Side-chain swaps in an antibody against a bacterial response regulator

The target is a response regulator from an Acidimicrobiia bacterium, possibly a single domain of it: MEAADQSLMNAAPLVLVIEDSPVVQHLLRATLTPMGVGLLFAGDGETGLELARAHVPEVITLDIGLPGINGWGVLAEVRSAPATAGIGVIVLTAHVQKSMEIAAVEGGADGFITKPFRPQDLRAEVGGLLDRRSVFAPIS

The starting antibody Fv is: VH: QVQLQQSGADLVRPGASVKLSCTASGFKVRDYFIHWVKQRPEQGLEWIGRIMTETGLLKYAPKFQDKATLTADTSSNTAYLQLSSLTSEDTAVYYCGRAYPEASWGQGTTLTVSS VL: DIVMTQSQKLMSTSVGDRVSITCKASQIIYDNVAWYQQKPGQSPKPLIYLASKRHTGVPDRFTGSGSGTDFTLTINNVQSDDLADYFCLQERTVQRTFGAGTKLELK

Predicted structure:
């Protein structure tokens, strides 16, 4: 059972959720599980970066309001290292200010979603990034 | 309409400092990144850094970390590039710009560093 | 640092021609590429963002294509007003990096 489950996860795309709220983590798990992706969770930015480096997920959902290194710092670190620079990053924020969208876009995020979000909208963003990587990004 | 108006050409001596200005109209500088770029004929376009005061986000390219200081004044809607310890290598045209949602560049400021 | 390589420094063309200017990134940047036009004595003028989207007011004879690492700016029906330097710019990282430019001149 565990070996077969791990084999399926190794073949499936990985999504890393960087989110400090257990309630939001639970919501993100429920939203993303139907997509058949493997899921990794980090409760802070430092742990998120460690998992990103170790596993090189296809997509990161990144909550900006993290304790420790803030979410903008996480995005910058992911983009600065060649090994992780190609990971799709969707920024999640409770802030609706124009400056937050601009910060996400100019920081190199691939998607930007304000909370609260509809589950189908998040799935569409994640799915779009997974499709884009499989079609346009050669394995290197 | 979005416009960025830069300060006029400047001639300065080596070792001095200079502060170049970039005044925005049609948008509030506090809410957007203002980028700065250096251009020399032989070295092309070099990104210096960017600033957005609303978020507190400020980043320099490593080459410019000890050369450039970016600030902005929301009351005058003006961004500034300060260059210190000037040498002949700082002779260039300097542009300010907004990259998003639509890119817009200032007209450029020519800085000449000469003894 | 992401290096943006424009292998052609100079291209000669004639009015009415179709010209393709290439740019290669040293790592995958998906569609985070912009193209700029610059004429002597003028500031850079934005043409293309997100690899293929035209900025407001840019004629439709300018098209951008590519994704990943290989990008192309195509100018159809070249006009004398299109004789300029053309730069690619990667926007994947906070630290922006420019290509060295391609000068388009008349034969």
């Amino acid at each position: 059972m565990e070996a077969a489950d791990q084999s399926l996860m190794n073949a499936a795309p990985l999504v890393l959720v960087i989110e400090d709220s257990p309630v939001v983590q639970h919501l993100l798990r429920a939203t993303l599980t139907p997509m058949g992706v493997g899921l990794l969770f980090a409760g802070d930015g430092e742990t998120g970066l460690e998992l990103a480096r170790a596993h090189v997920p296809e997509v990161i959902t990144l909550d900006i309001g993290l304790p420790g290194i803030n979410g903008w710092g996480v995005l910058a670190e992911v983009r600065s290292a060649p090994a992780t620079a190609g990971i799709g990053v969707i920024v999640l924020t409770a802030h609706v200010q124009k400056s937050m969208e601009i910060a996400a876009v100019e920081g190199g995020a691939d998607g930007f979603i304000t909370k609260p979000f509809r589950p189908q909208d998040l799935r569409a963003e994640v799915g779009g990034l997974l499709d884009r990587r499989s079609v346009f990004a050669p394995i290197s | 309409q979005v416009q960025l108006q830069q300060s006029g050409a400047d001639l300065v001596r080596p070792g001095a400092s200079v502060k170049l200005s970039c005044t925005a109209s049609g948008f509030k500088v506090r809410d957007y990144f203002i980028h700065w770029v250096k251009q020399r004929p032989e070295q092309g376009l070099e990104w210096i850094g960017r600033i957005m005061t609303e978020t507190g986000l400020l980043k320099y390219a490593p080459k410019f970390q000890d050369k450039a200081t970016l600030t902005a004044d929301t009351s005058s809607n003006t961004a500034y590039l300060q260059l210190s310890s000037l040498t002949s290598e700082d002779t260039a045209v300097y542009y300010c710009g907004r990259a998003y949602p639509e890119a817009s560049w200032g007209q450029g400021t020519t800085l000449t560093v000469s003894s | 640092d992401i290096v943006m390589t424009q292998s052609q420094k100079l291209m000669s063309t004639s009015v009415g021609d179709r010209v393709s200017i290439t740019c290669k990134a040293s790592q995958i940047i998906y569609d985070n590429v912009a193209w700029y036009q610059q004429k002597p004595g003028q500031s850079p003028k934005p043409l293309i963002y997100l690899a293929s989207k035209r900025h407001t007011g840019v004629p439709d004879r300018f098209t951008g294509s590519g994704s990943g690492t290989d990008f192309t700016l195509t100018i159809n029906n070249v006009q004398s007003d299109d004789l300029a330097d053309y730069f690619c710019l990667q926007e994947r990282t906070v630290q922006r990096t420019f290509g060295a430019g391609t000068k388009l001149e008349l034969k």

The site includes a largely helical stretch from K98 to G107, the loop running on to D110, and a neighbouring surface formed by W72, R79, the A85 to I87 loop, R132, R133 and F136. Antibody residues are marked HC (heavy chain) or LC (light chain), and unmarked residues are the target's. Numbering is sequential along each chain and follows no antibody scheme. Every structure here is modelled, and every verdict on binding is a prediction rather than a measurement. Each step alters the parent sequence, meaning the best design so far.

Step 1 makes the swaps HC E54→K and LC Y30→T, and the modelled interaction gets far weaker. In the parent, the glutamate rests on S99 and the tyrosine hydrogen-bonds to R133 and the G86 backbone. Threonine may be too short to reach G86, but the variant cannot be placed reliably and neither swap can be singled out.

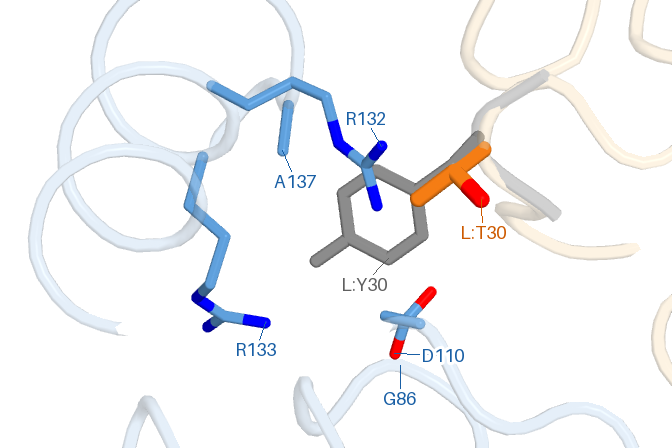
LC Y30→T overlaid on the parent's pose near G86 and R133, with the old side chain gray, the new one orange and target residues blue. The close-ups each come from a single predicted structure, whose polar contacts are dashed; some don't hold up in repeat predictions, and the text doesn't count them.

Step 2 combines HC D31→N, LC R92→K and LC T93→E, giving what is expected to be a much weaker binder. No dependable structure emerges. LC R92 had paired with D110 while hydrogen-bonding to the backbone of A85 and I87. Lysine keeps the charge but lacks arginine's spread of donors, which is one possible cause.

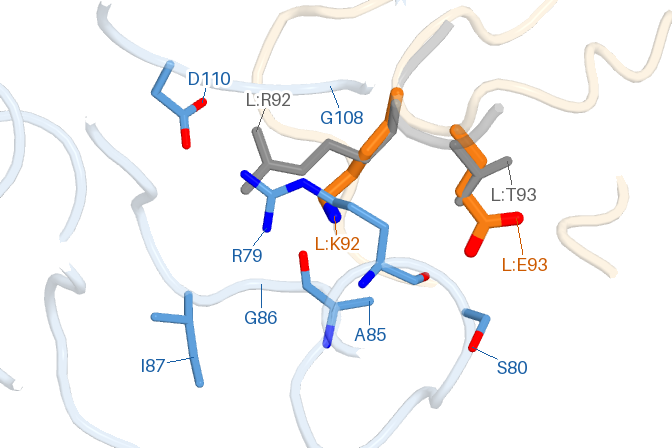
LC R92→K and LC T93→E on the parent's pose, near R79, A85, I87 and D110.

With HC F33→Y and LC V94→F in step 3, the modelled interaction weakens. HC F33 lay against I102, A103 and E106, whereas tyrosine keeps only E106, and LC F94 loses valine's contact with G107. Both positions seem to resist added bulk, and a new hydrogen bond from HC R50 to the E106 backbone does not compensate.

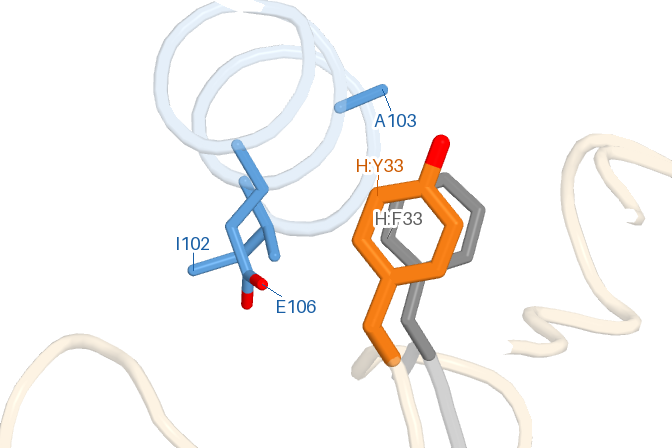
HC F33→Y beside I102, A103 and E106.

Step 4 introduces HC Y32→P, HC F33→L and HC T55→F. A far weaker binder is expected, with no trustworthy placement. Both aromatic rings had covered I102, and the threonine touched S99. Losing that cover, or bending the loop with proline, could be responsible.

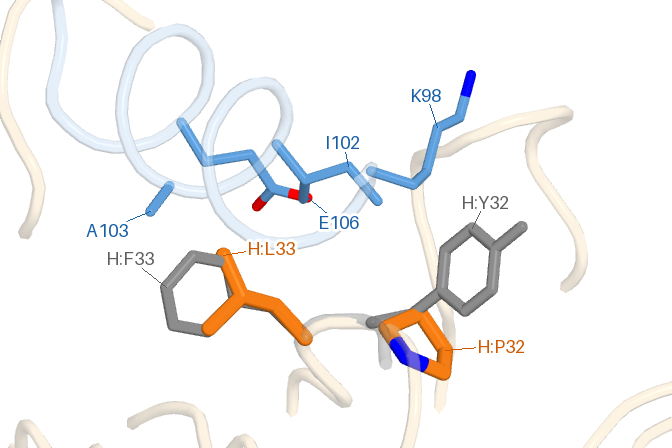
HC F33→L and HC Y32→P on the parent's pose, facing K98, I102, A103 and E106.

Step 5 makes the single swap HC T55→L, and the modelled interaction gets stronger. Threonine touched only S99, while leucine also reaches W72 and M100, greasy neighbours that plausibly suit a longer, nonpolar side chain. Elsewhere, LC V94 shifts from G107 to A76 and R79, HC R50 bonds to the E106 backbone, and LC R96 loses its salt bridge to E106. This variant becomes the parent sequence.

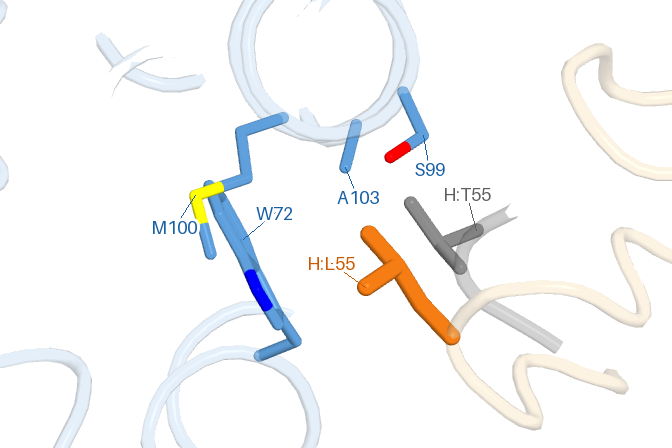
HC T55→L among W72, S99 and M100.

Step 6, HC R50→G with LC N32→F, is expected to give a weaker binder. Glycine gives up the hydrogen bond to the E106 backbone. The phenylalanine finds D110, but HC F33 slips off I102 and HC Y100 off E106, suggesting a looser hold on the helix.

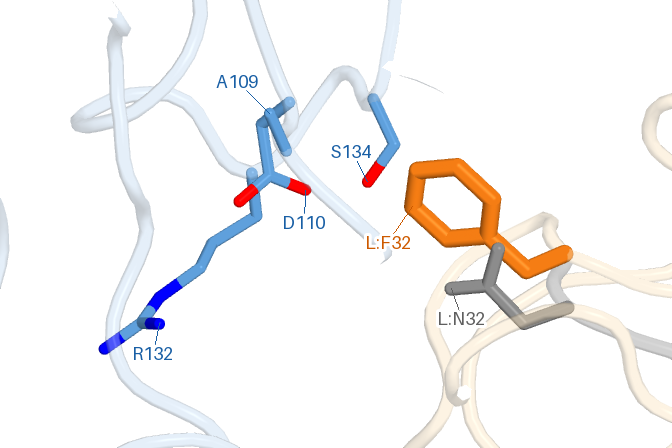
LC N32→F near A109, D110 and R132.

In step 7, LC V94→I weakens the modelled interaction. Valine touched A76 and R79 and made a backbone-to-backbone hydrogen bond with R79; isoleucine retains only A76. One extra carbon appears enough to disturb this close approach.

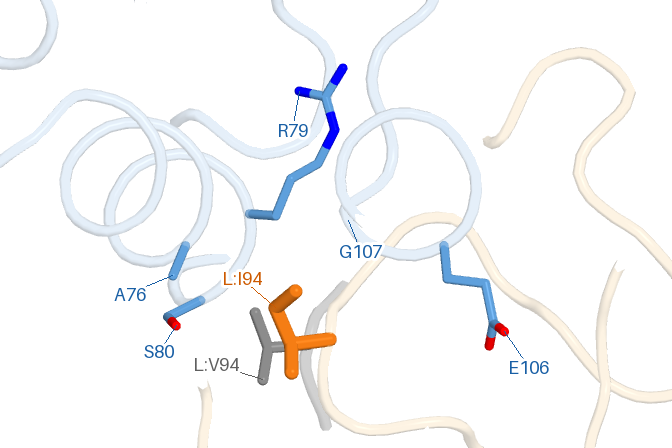
LC V94→I beside A76 and R79.

Step 8 pairs LC Y30→H with LC T93→D and leaves the modelled interaction about level. Histidine keeps the hydrogen bond to the G86 backbone but sheds tyrosine's contacts with R132, R133 and F136, and aspartate only grazes R79. A hydrogen bond from HC Y32 to K98 and a restored salt bridge from LC R96 to E106 may offset the losses. The parent sequence stands.

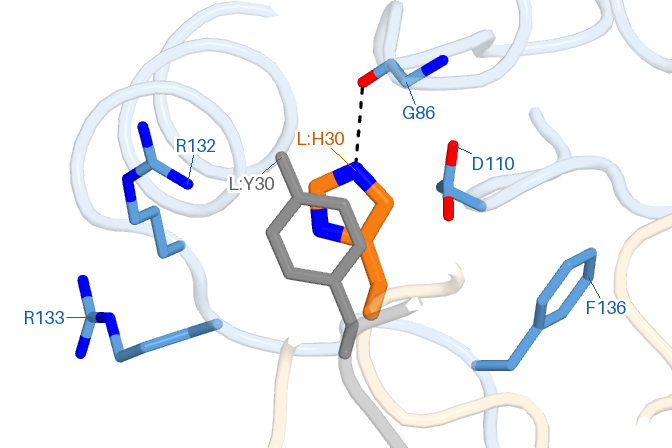
LC Y30→H with G86, R132, R133 and F136.

Step 9 tries HC L57→V, and the variant is expected to be a far weaker binder. Leucine leaned on the ring of W72. The variant has no reliable pose, but as this is its only swap, a reasonable inference is that the shorter, beta-branched valine cannot maintain that hydrophobic contact.

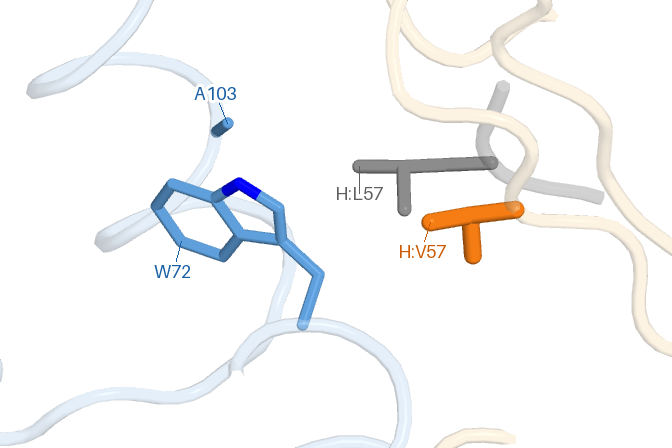
HC L57→V next to W72 and A103.

After HC R50→H, HC E54→N and LC Y30→M in step 10, predicted binding is essentially unchanged. Histidine drops the bond to E106, asparagine hydrogen-bonds to S99, and methionine keeps only a contact with G86. LC R96 regains its salt bridge to E106, so gains and losses may cancel. These swaps are not kept.

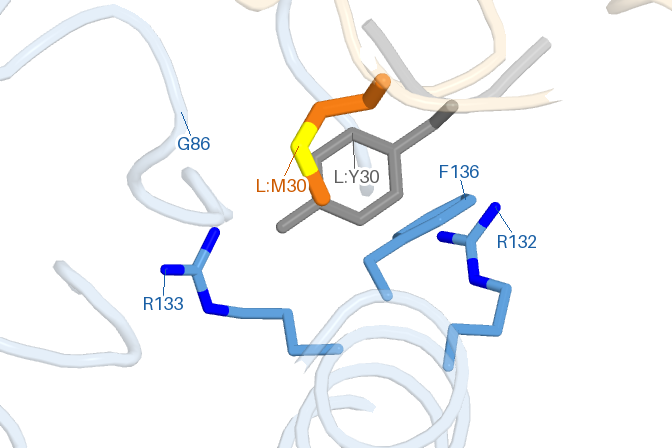
LC Y30→M near G86, R132, R133 and F136.

Step 11 brings in HC A99→P, HC Y100→V and LC R96→N. The modelled interaction gets much weaker, and the pose becomes uncertain. The tyrosine had hydrogen-bonded to E101 and covered I102, V105 and E106, while the arginine held the E106 backbone. Shorter side chains probably lose this reach, and proline may reshape the HC loop.

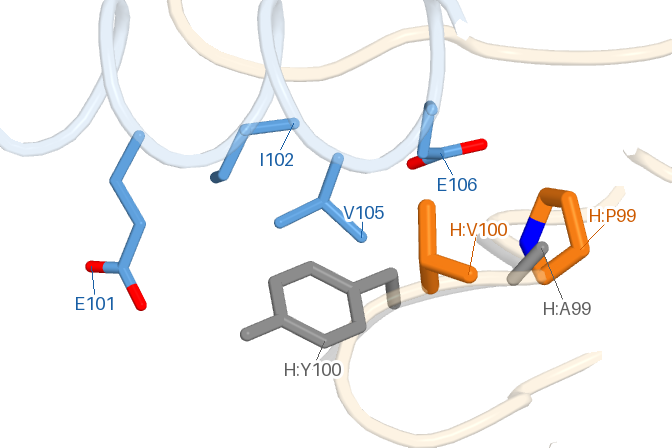
HC Y100→V and HC A99→P on the parent's pose, by E101, I102, V105 and E106.

Step 12 combines HC D31→E and HC Y100→R, and the result is expected to be a stronger binder. Aspartate hardly reached the target, whereas the longer glutamate meets the oppositely charged K98. Arginine trades tyrosine's broad contact for a hydrogen bond to the V105 backbone, and HC E54 gains one to S99. Either swap could account for the gain, and both enter the parent sequence.

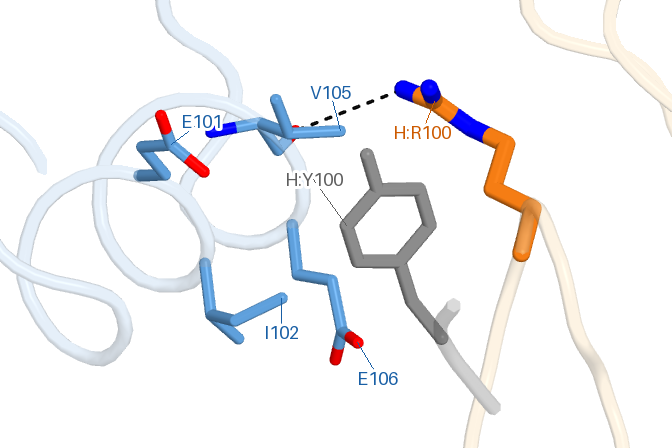
HC Y100→R alongside E101, I102, V105 and E106.

With HC A99→K and LC R92→K in step 13, the modelled interaction becomes far weaker and no pose is convincing. The alanine sat against E106, where lysine may not fit despite its complementary charge. LC R92→K also featured in step 2, which casts suspicion on losing arginine's links to A85, I87 and D110, though neither step isolates it.

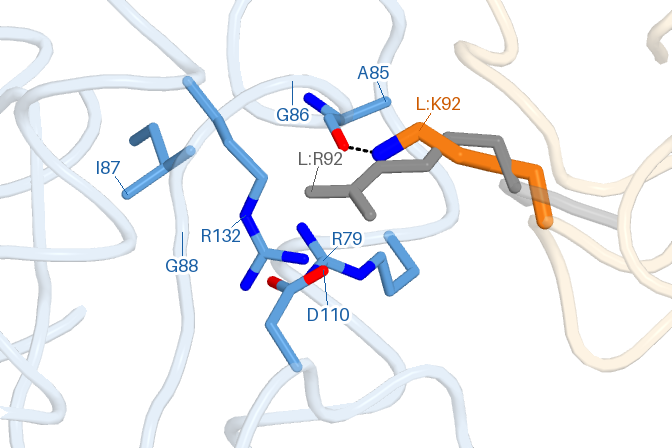
LC R92→K among R79, A85, I87, D110 and R132.

Step 14 applies HC A99→L, HC R100→Y and LC N32→R, and the modelled interaction strengthens. Leucine only brushes E106, while the restored tyrosine again covers I102, V105 and E106. Where LC N32 had no stable contact, arginine reaches the backbone of V105 and A109, plausibly satisfying exposed carbonyls near the helix end. Salt bridges also form from HC E31 to K98 and from LC R96 to E106. The credit cannot be divided, and all three swaps are carried forward.

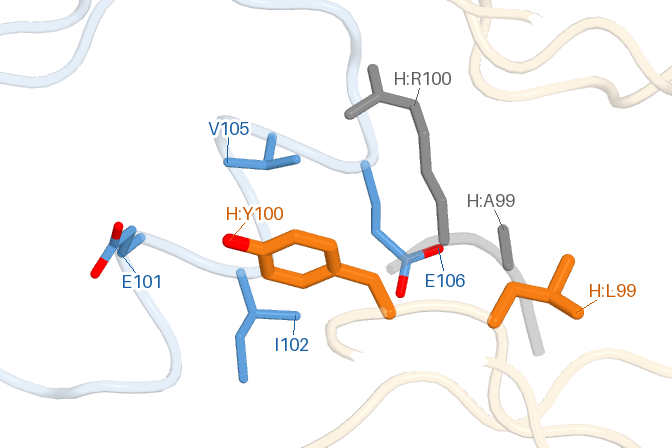
HC R100→Y and HC A99→L facing I102, V105 and E106.

Step 15 makes HC Y32→A, HC F33→Q and HC L55→I, for an expected binder that is far weaker. The two rings had spanned K98, I102, A103 and E106, and the leucine touched S99 and M100. The variant cannot be positioned with confidence, but as in step 4, lost aromatic cover is a likely contributor.

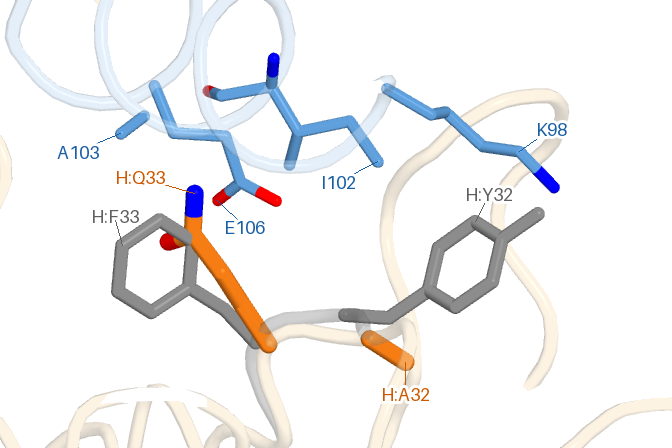
HC F33→Q and HC Y32→A on the parent's pose, near K98, I102, A103 and E106.

Step 16 pairs HC L55→I with LC Q27→M, and the modelled interaction stays much the same. Isoleucine keeps M100 but loses S99, while methionine settles against P82, which glutamine only skimmed. This tolerance points to the aromatic swaps as the likelier trouble in step 15. The parent sequence is retained.

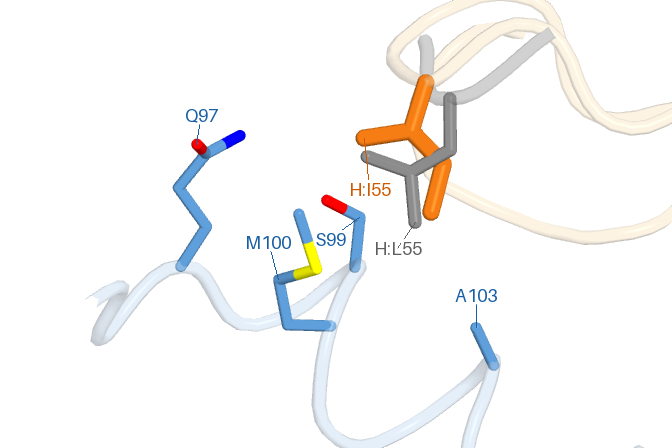
HC L55→I beside S99 and M100.

The best design overall comes from step 14. It carries HC D31→E, HC T55→L, HC A99→L and LC N32→R, and is expected to be a far stronger binder than the starting antibody.

Its sequence is: VH: QVQLQQSGADLVRPGASVKLSCTASGFKVREYFIHWVKQRPEQGLEWIGRIMTELGLLKYAPKFQDKATLTADTSSNTAYLQLSSLTSEDTAVYYCGRLYPEASWGQGTTLTVSS VL: DIVMTQSQKLMSTSVGDRVSITCKASQIIYDRVAWYQQKPGQSPKPLIYLASKRHTGVPDRFTGSGSGTDFTLTINNVQSDDLADYFCLQERTVQRTFGAGTKLELK

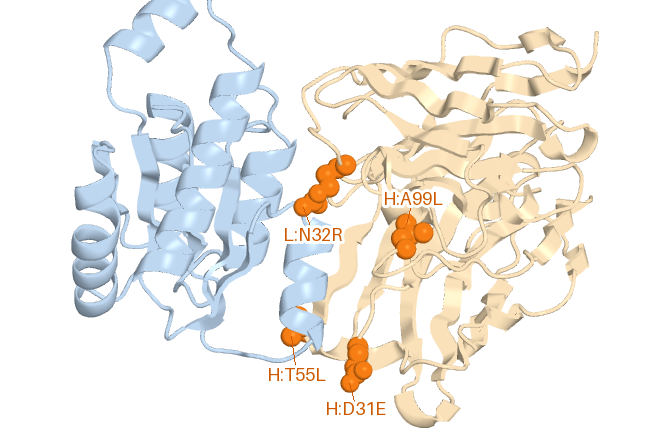
The whole final complex, with the target pale blue, the antibody pale orange and side chains that differ from the start as orange spheres.

For this target, the predictions favor aromatic rings at HC 32 and HC 33 over I102, leucine at HC 57 against W72, and leucine or perhaps isoleucine at HC 55 beside M100. Around that hydrophobic centre they favor long polar side chains: glutamate at HC 31 for K98, arginine at LC 32 for the V105 and A109 backbone, and arginine at LC 92 for D110 and the A85 loop, with HC H35 and LC R96 holding E106. HC 100 accommodates tyrosine or arginine, and LC 30 allows some variety among side chains that still reach G86. The predictions argue against valine at HC 57 and extra bulk at LC 94. Less certainly, because the swaps came in groups, they also argue against lysine at LC 92, proline in the HC loops and removal of the rings that cover the helix.